Researcher: The site on quinol monooxygenase YgiN mixes oily methionines with glutamines and charged glutamates. How does a nanobody cover such a surface while satisfying the polar groups it takes out of water?

The target sequence is MNGIALEQKDKGVGKVVYMHRYEVIPEKLAKYQKLATQEARRAVNEDDGVLGMFVTAEHDAPNVIHTMEIYRDREAFEKYQASEACQTYMMEVMPMFSMTHMVENMPGNIVLSDKGIHKRLVTKD

The starting nanobody is QVQLQESGGGLVQPGGSLRLSCAASGSVFELLLLGWYRQPPGKQREWVATISNKYTTKYADSVKGRFAISRDNAKNTVYLQMNDLKPEDTAVYYCNAYRGGPFSWGQGTQVTVSS

Modelled complex:
Amino acid sequence: MNGIALEQKDKGVGKVVYMHRYEVIPEKLAKYQKLATQEARRAVNEDDGVLGMFVTAEHDAPNVIHTMEIYRDREAFEKYQASEACQTYMMEVMPMFSMTHMVENMPGNIVLSDKGIHKRLVTKD
Amino acid sequence: QVQLQESGGGLVQPGGSLRLSCAASGSVFELLLLGWYRQPPGKQREWVATISNKYTTKYADSVKGRFAISRDNAKNTVYLQMNDLKPEDTAVYYCNAYRGGPFSWGQGTQVTVSS
């Protein structure tokens, strides 16, 4: 029984999450972090269907990076991935990955719960 | 899921030229971020060039001015034109594709630059 998928998929709506593991060349880590932080902030603030982007480092191996990207739906994910901003960002960071260990990426998963994660509100003054 | 196949490798004299091709299947090619990597003998795989879905290109410093990446979306093919080849360019060349999920890799094509 695949009831989990049925509960998250009614017609037209379903949040998706993509999780990635990257090994960054240690000498490039500071630059990678700067670029990743800048693009994560830009995308969440400016790209409507990008709901969250989290960039984390393993405690004992800080050059091993795990990301979690949350999108409104698969269409939003595909639109972001094809965007000039995403493509430019990936062109900058791809040379920073260690190819000694293959980069691992997970297929998109269906979000079952997103309590405690909210898109940043615009501050009014 | 993108399947990639390289071709066009071979033996060439220093100063010579080769054009590598990489045919893609199984995805919407015009949306892919495409690139070339190489693995010299006894060394790790290293980045060579990337071309975006909007035709923006970027090159490793060691190949700038000598190599040119291009794409033909009608033929689902990415190319690497390699000019003024040097012995240091000897490597297995891999094409790759990215579309937000796993990187896709070809099986590689050997380029040998030798007198």
């Amino acid at each position: 029984m695949n009831g989990i998928a049925l509960e998250q998929k009614d017609k037209g709506v379903g949040k998706v999450v993509y999780m990635h593991r990257y090994e960054v060349i240690p000498e490039k880590l500071a630059k990678y972090q700067k670029l990743a932080t800048q693009e994560a902030r830009r995308a969440v603030n400016e790209d409507d269907g990008v709901l969250g982007m989290f960039v984390t480092a393993e405690h004992d191996a800080p050059n091993v990076i795990h990301t979690m990207e949350i999108y409104r739906d698969r269409e939003a994910f595909e639109k972001y991935q094809a965007s000039e901003a995403c493509q430019t960002y990936m062109m900058e960071v791809m040379p920073m990955f260690s190819m000694t260990h293959m980069v691992e990426n997970m297929p998109g998963n269906i979000v079952l719960s997103d309590k405690g994660i909210h898109k940043r509100l615009v501050t009014k003054d | 899921q993108v399947q990639l196949q390289e071709s066009g490798g071979g033996l060439v004299q220093p100063g010579g030229s080769l054009r590598l091709s990489c045919a893609a299947s199984g995805s919407v090619f015009e949306l892919l971020l495409l690139g070339w990597y190489r693995q010299p003998p006894g060394k790790q795989r290293e980045w060579v060039a990337t071309i975006s879905n909007k035709y923006t290109t970027k090159y490793a410093d060691s190949v700038k001015g000598r190599f040119a990446i291009s794409r033909d979306n009608a033929k689902n093919t990415v190319y690497l034109q390699m000019n003024d080849l040097k012995p240091e360019d000897t490597a297995v060349y891999y094409c790759n594709a990215y579309r937000g999920g796993p990187f896709s890799w070809g099986q590689g094509t050997q380029v040998t630059v030798s007198s």

Modeller: We can compare each step with the baseline, the best design so far. All structures and binding effects here are predictions from modelled interfaces, not measurements. Numbering runs sequentially along each chain, without an antibody scheme.

Researcher: Is the nanobody a stronger binder with phenylalanine in place of Leu32, valine in place of Asn53 and tryptophan in place of Pro102?

Modeller: No, it's predicted to bind about as well, so the baseline stays. Trp102 adds contact with target Met106, but Val53 gives up asparagine's hydrogen bonds to target Ala82 and Gln87. These may cancel, while Phe32 finds no lasting partner.

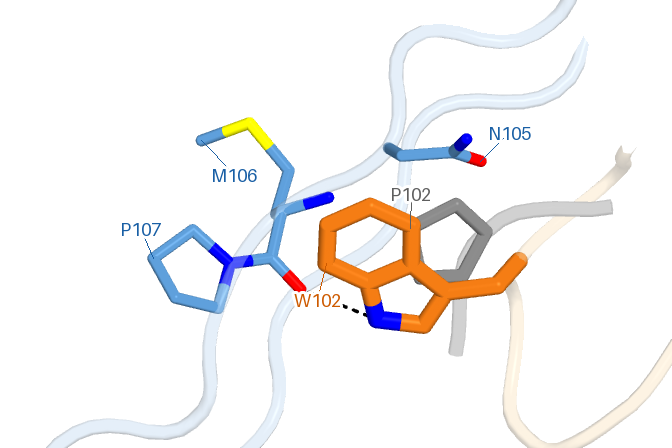
Tryptophan in place of Pro102 near target Asn105 and Met106, with the old side chain gray, the new orange and target residues blue. Here and below, any dashes link polar atoms that lie close in one sampled model; only those that persist from model to model count as bonds in the text.

Researcher: I'm considering ordering histidine in place of Leu33 with arginine in place of Lys58. Does that bind better or worse?

Modeller: Far worse; predicted binding drops sharply. Leu33 originally rests against target Gln87, Met90 and Met91, and Lys58 pairs with target Glu92. Polar histidine may suit the methionines poorly, but the variant has no reliable modelled placement to explain the loss.

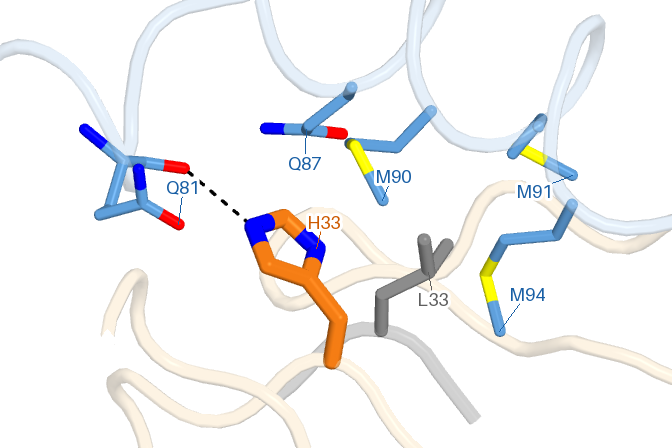
Histidine in place of Leu33, with target Gln87, Met90 and Met91.

Researcher: Label this as gain, loss or neutral: threonine in place of Ser52, leucine in place of Asn53 and histidine in place of Pro102.

Modeller: Neutral, as predicted, and not kept. Thr52 meets target Met91 and His102 hydrogen-bonds to target Asn105, perhaps offsetting the hydrogen bonds lost with Asn53.

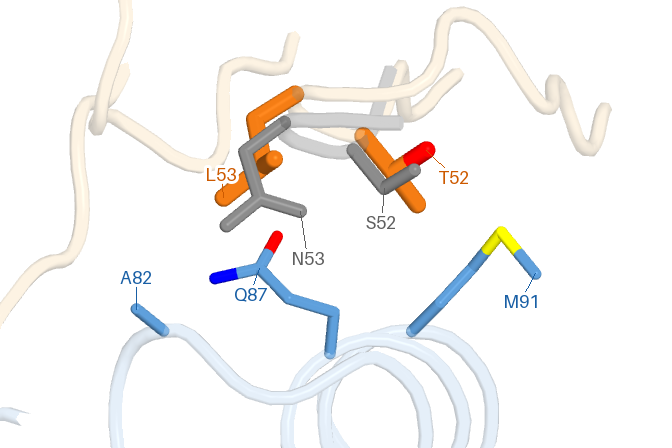
Leucine in place of Asn53 and threonine in place of Ser52, with target Ala82, Gln87 and Met91.

Researcher: Is the interaction reinforced by asparagine in place of Leu33, alanine in place of Tyr98 and leucine in place of Arg99?

Modeller: No, it's predicted to be severely undermined. Asn33 only grazes the target's methionines, Ala98 loses tyrosine's contact with target Met90, and the nanobody shifts. Leu99 trades a salt bridge to target Glu78 for contacts with target Phe77 and Gln81. Stripping nonpolar cover from the methionines is a plausible cause.

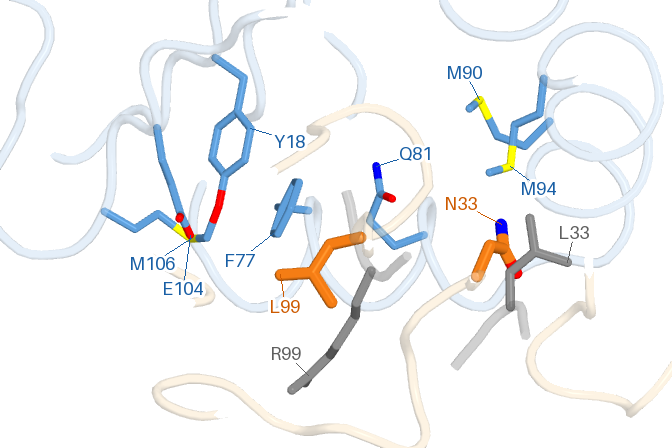
Leucine in place of Arg99 and asparagine in place of Leu33, with target Phe77, Gln81, Met90 and Met94.

Researcher: Does threonine in place of Leu33, with methionine in place of Asn96, damage the interface?

Modeller: Yes, predicted binding suffers. Both new residues touch target Met94, and Thr33 hydrogen-bonds to target Gln87. That apparently fails to replace leucine's packing against target Met90 and Met91.

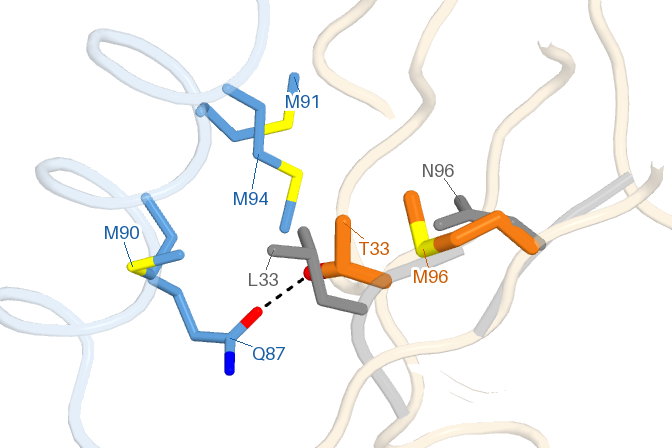
Threonine in place of Leu33 and methionine in place of Asn96, with target Gln87, Met90, Met91 and Met94.

Researcher: Is binding stronger with asparagine in place of Ser52, tyrosine in place of Arg99 and leucine in place of Gly100?

Modeller: No, it's modelled as weaker. Asn52 reaches target Met91, but the binder's CDR3 loop loses its salt bridge to target Glu78 and its backbone hydrogen bond to target Gln81. Tyr99 and Leu100 only skim the surface, seemingly offering little in return.

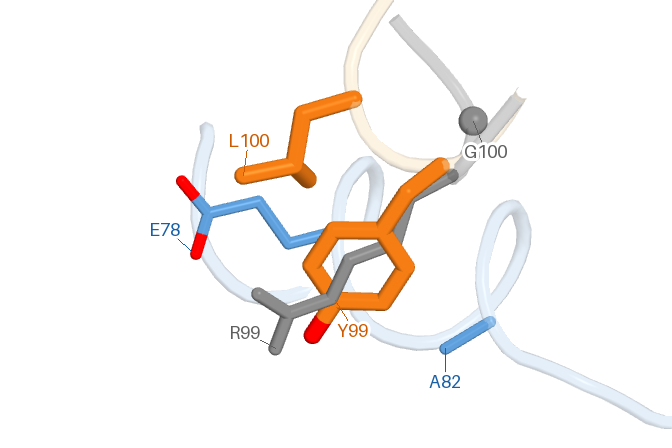
Leucine in place of Gly100 and tyrosine in place of Arg99 near target Glu78 and Ala82, with the old binder laid onto the new pose.

Researcher: Suppose I order lysine in place of Leu31 and methionine in place of Leu32. Better or worse than the baseline?

Modeller: Better; predicted binding improves, and this becomes the baseline. Both positions hardly touch the target before or after, so their contacts don't explain it. The binder's Gly100 gains a backbone hydrogen bond to target His20, possibly an indirect effect.

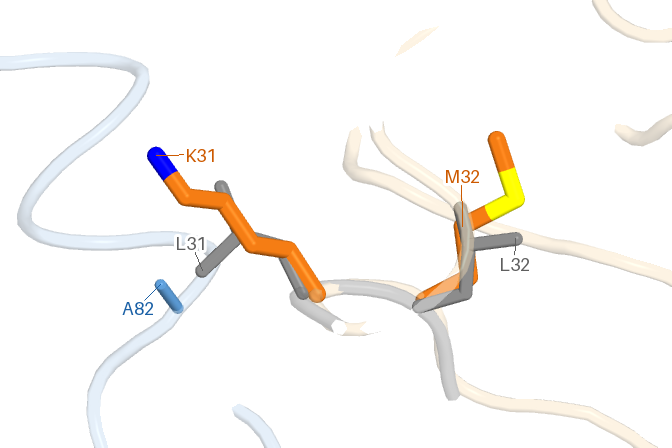
Lysine in place of Leu31 and methionine in place of Leu32, with target Ala82.

Researcher: Gain, loss or neutral for serine in place of Asn53, leucine in place of Gly100 and glutamate in place of Pro102?

Modeller: Neutral in the predictions, so the baseline stands. Ser53 bonds to target Gln87 but no longer to Ala82. Leu100 exchanges glycine's backbone hydrogen bonds for packing against target Phe77, Glu78 and Gln81, while binder Gly101 takes over the Gln81 bond. The trades look roughly even.

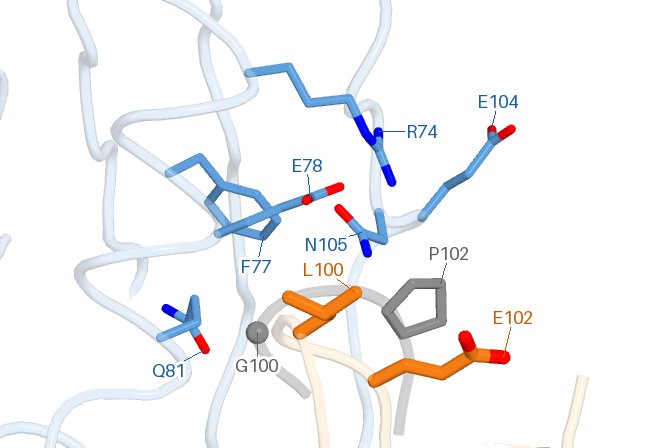
Leucine in place of Gly100 and glutamate in place of Pro102, with target Phe77, Glu78, Gln81 and Asn105.

Researcher: Would isoleucine in place of Leu33, glutamate in place of Ser52 and phenylalanine in place of Gly101 reinforce the interaction?

Modeller: No, it's expected to be badly undermined. Ile33 keeps the methionine contacts, Glu52 meets target Met91, and Phe101 reaches target His20 and Tyr22. Yet the nanobody moves, and its Asn53 loses hold of target Ala82 and Gln87. Accommodating a bulky ring, or a charge beside methionine, may cost more than the new contacts return.

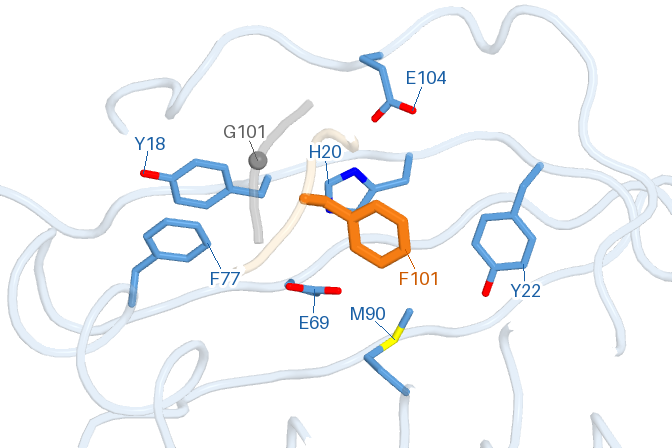
Phenylalanine in place of Gly101, with target Tyr18, His20, Tyr22 and Phe77.

Researcher: Can you tell me whether proline in place of Lys31, isoleucine in place of Asn53 and serine in place of Thr57 damage the interface?

Modeller: Yes, computed binding suffers. Ile53 stays against target Gln87, but its side chain cannot hydrogen-bond to the target's Ala82 backbone. Earlier neutral variants also lose that bond, so it is an incomplete explanation. Pro31 makes no stable contact and might constrain its loop; Ser57 remains peripheral.

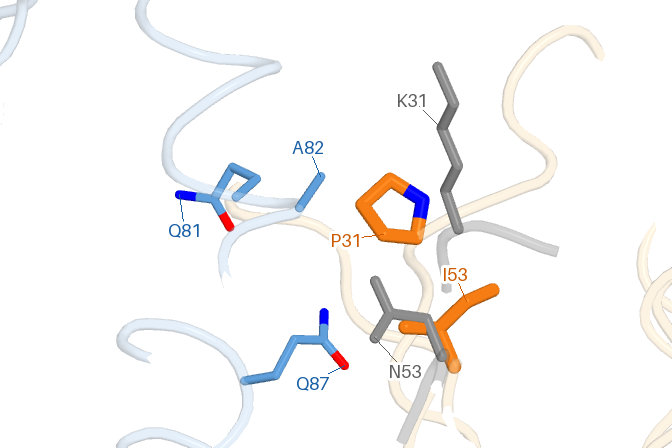
Isoleucine in place of Asn53 and proline in place of Lys31, with target Gln81, Ala82 and Gln87.

Researcher: Do phenylalanine in place of Thr50, arginine in place of Thr56 and tyrosine in place of Arg99 make a stronger binder?

Modeller: Yes, stronger by prediction, and all three enter the baseline. Where Thr50 touches only target Met91, Phe50 also covers Met94 and Pro95. Arg56 leaves Met91 for a salt bridge with target Glu84 and a hydrogen bond to target Thr88. Tyr99 replaces the salt bridge to target Glu78 with a bond to its backbone, and lies along target Gln81 and Ala82. The ring on nonpolar surface and the paired charges both make chemical sense, though no edit is isolated.

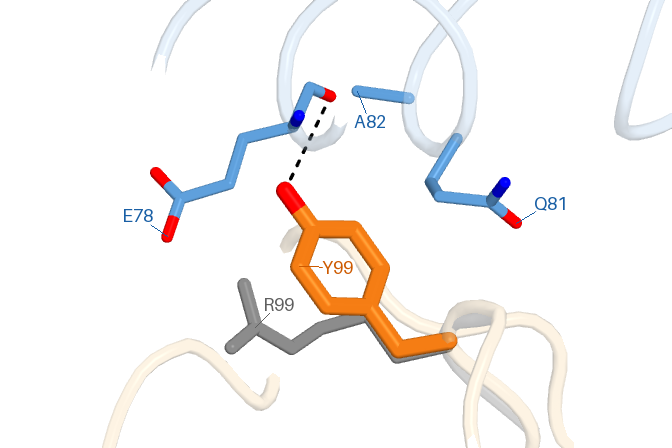
Tyrosine in place of Arg99, with target Glu78, Gln81 and Ala82.

Researcher: I'm weighing an order for threonine in place of Phe50, serine in place of Asn53 and lysine in place of Arg56. Better or worse?

Modeller: Worse; predicted binding drops. Thr50 loses contact with target Met94 and Pro95, and Ser53 loses the bond to target Ala82. Lys56, though still positive, settles on target Met91 instead of pairing with Glu84. Tyr99 remains, which suggests positions 50 and 56 matter, singly or together.

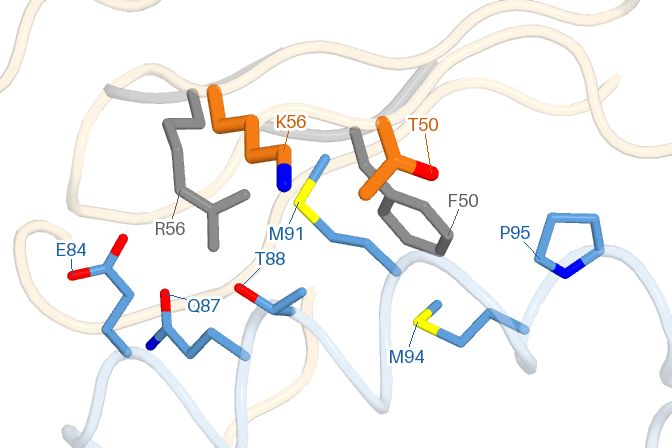
Lysine in place of Arg56 and threonine in place of Phe50, with target Glu84, Thr88, Met91, Met94 and Pro95.

Researcher: How would you label phenylalanine in place of Leu33, arginine in place of Tyr98 and alanine in place of Gly101?

Modeller: A large predicted loss. Phe33 keeps target Met90 but swaps Met91 for Gln81. Arg98 bonds to target Tyr22, yet loses target Met94 and brings charge beside Met90. Ala101, like the glycine, makes little contact. Disrupted packing over the methionines seems the likeliest reason.

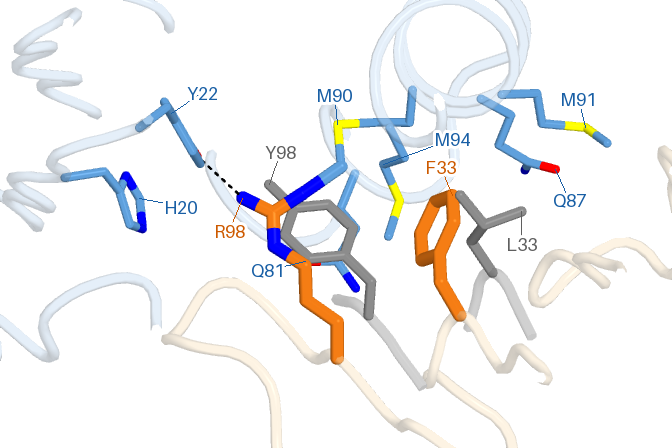
Arginine in place of Tyr98 and phenylalanine in place of Leu33, with target Tyr22, Gln81, Met90 and Met94.

Researcher: Is the interaction likely to be reinforced by asparagine in place of Met32, asparagine in place of Ser52 and glutamate in place of Gly100?

Modeller: No, the prediction has it greatly weakened. Glu100 forms a salt bridge with target Arg74, but sits near the negative Glu78 and forfeits backbone bonds to target His20 and Gln81. Repulsion may contribute. Position 52 moves from target Gln87 to Met91, while Asn32 stays marginal.

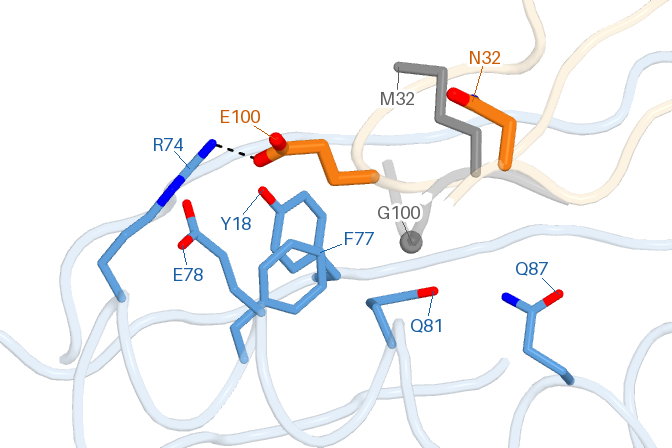
Glutamate in place of Gly100 and asparagine in place of Met32, with target Arg74, Phe77, Glu78 and Gln87.

Researcher: Is the interface damaged by lysine in place of Arg56 and leucine in place of Gly100?

Modeller: No, predicted binding holds, and the baseline is unchanged. Lys56 loses arginine's links to target Glu84 and Thr88. Leu100 may compensate by lying against target Phe77, Glu78 and Gln81 while keeping the backbone bond to Gln81.

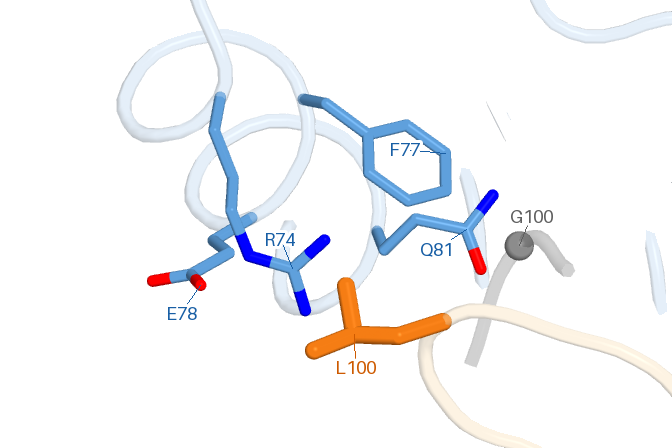
Leucine in place of Gly100, with target Phe77, Glu78 and Gln81.

Researcher: Is the binder stronger with glycine in place of Tyr99, alanine in place of Gly101 and glutamate in place of Pro102?

Modeller: Yes, it's predicted to be stronger, and these edits are kept. Gly99 gives up tyrosine's packing, but the previously loose position 101 now nestles against target Tyr18 and Phe77, its backbone bonding to target His20 and Gln81. Glu102 touches target Asn105, which also gains a bond from the binder's Phe103 backbone. Ala101 makes little contact in its earlier appearance, so adding glycine and removing proline may let the loop settle differently.

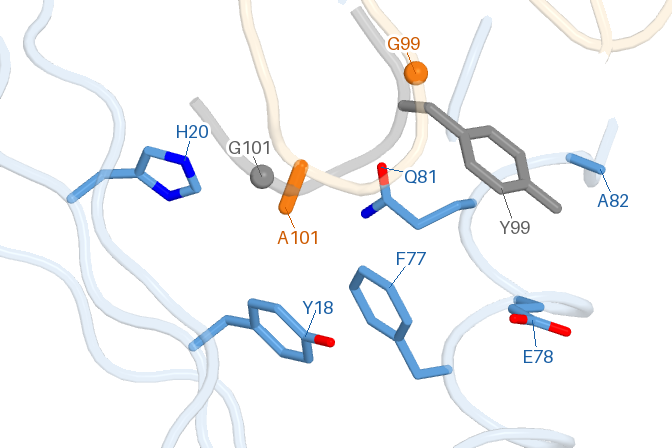
Alanine in place of Gly101 and glycine in place of Tyr99, with target Tyr18, His20, Phe77 and Gln81.

Researcher: Which design comes out best overall?

Modeller: That one, with predicted binding far better than the start and a confidently modelled interface. It carries Lys31, Met32, Phe50, Arg56, Gly99, Ala101 and Glu102.

Its sequence is QVQLQESGGGLVQPGGSLRLSCAASGSVFEKMLLGWYRQPPGKQREWVAFISNKYRTKYADSVKGRFAISRDNAKNTVYLQMNDLKPEDTAVYYCNAYGGAEFSWGQGTQVTVSS

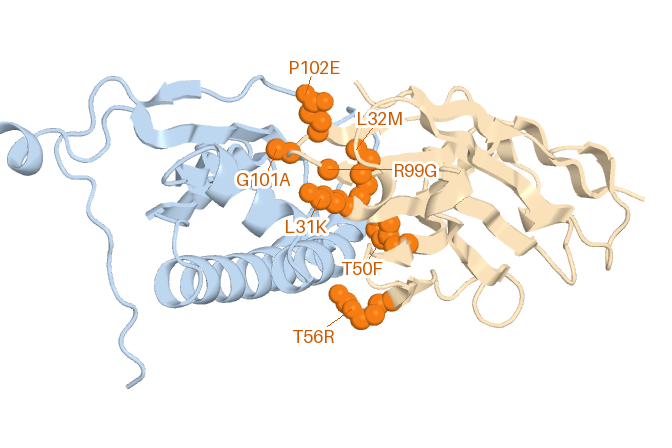
The final complex, with the target pale blue, the binder pale orange and side chains that differ from the start as orange spheres.

Researcher: What does this target want from a binder?

Modeller: The predictions favor nonpolar and aromatic cover over target Met90, Met91, Met94 and Pro95, supplied by binder Leu33, Trp47, Phe50, Tyr98 and Phe103. The binder's Tyr37, Arg45 and Trp105 extend that cover across target Met99 and Met102.

Around it they favor matched polar partners: arginine at binder position 56 for target Glu84 and Thr88, and asparagine at 53 for target Ala82 and Gln87, though some combinations tolerate replacing either. In CDR3, they favor small residues at 99 to 101 alongside Glu102, with the backbone bonding to target His20 and Gln81. Lys31 and Met32 help as a pair, for unclear reasons.

They discourage replacing binder Leu33 or Tyr98, placing a negative charge at 100 beside target Glu78, or putting a bulky ring at 101. Each warning comes from combined edits, so the blame on any single residue remains an inference.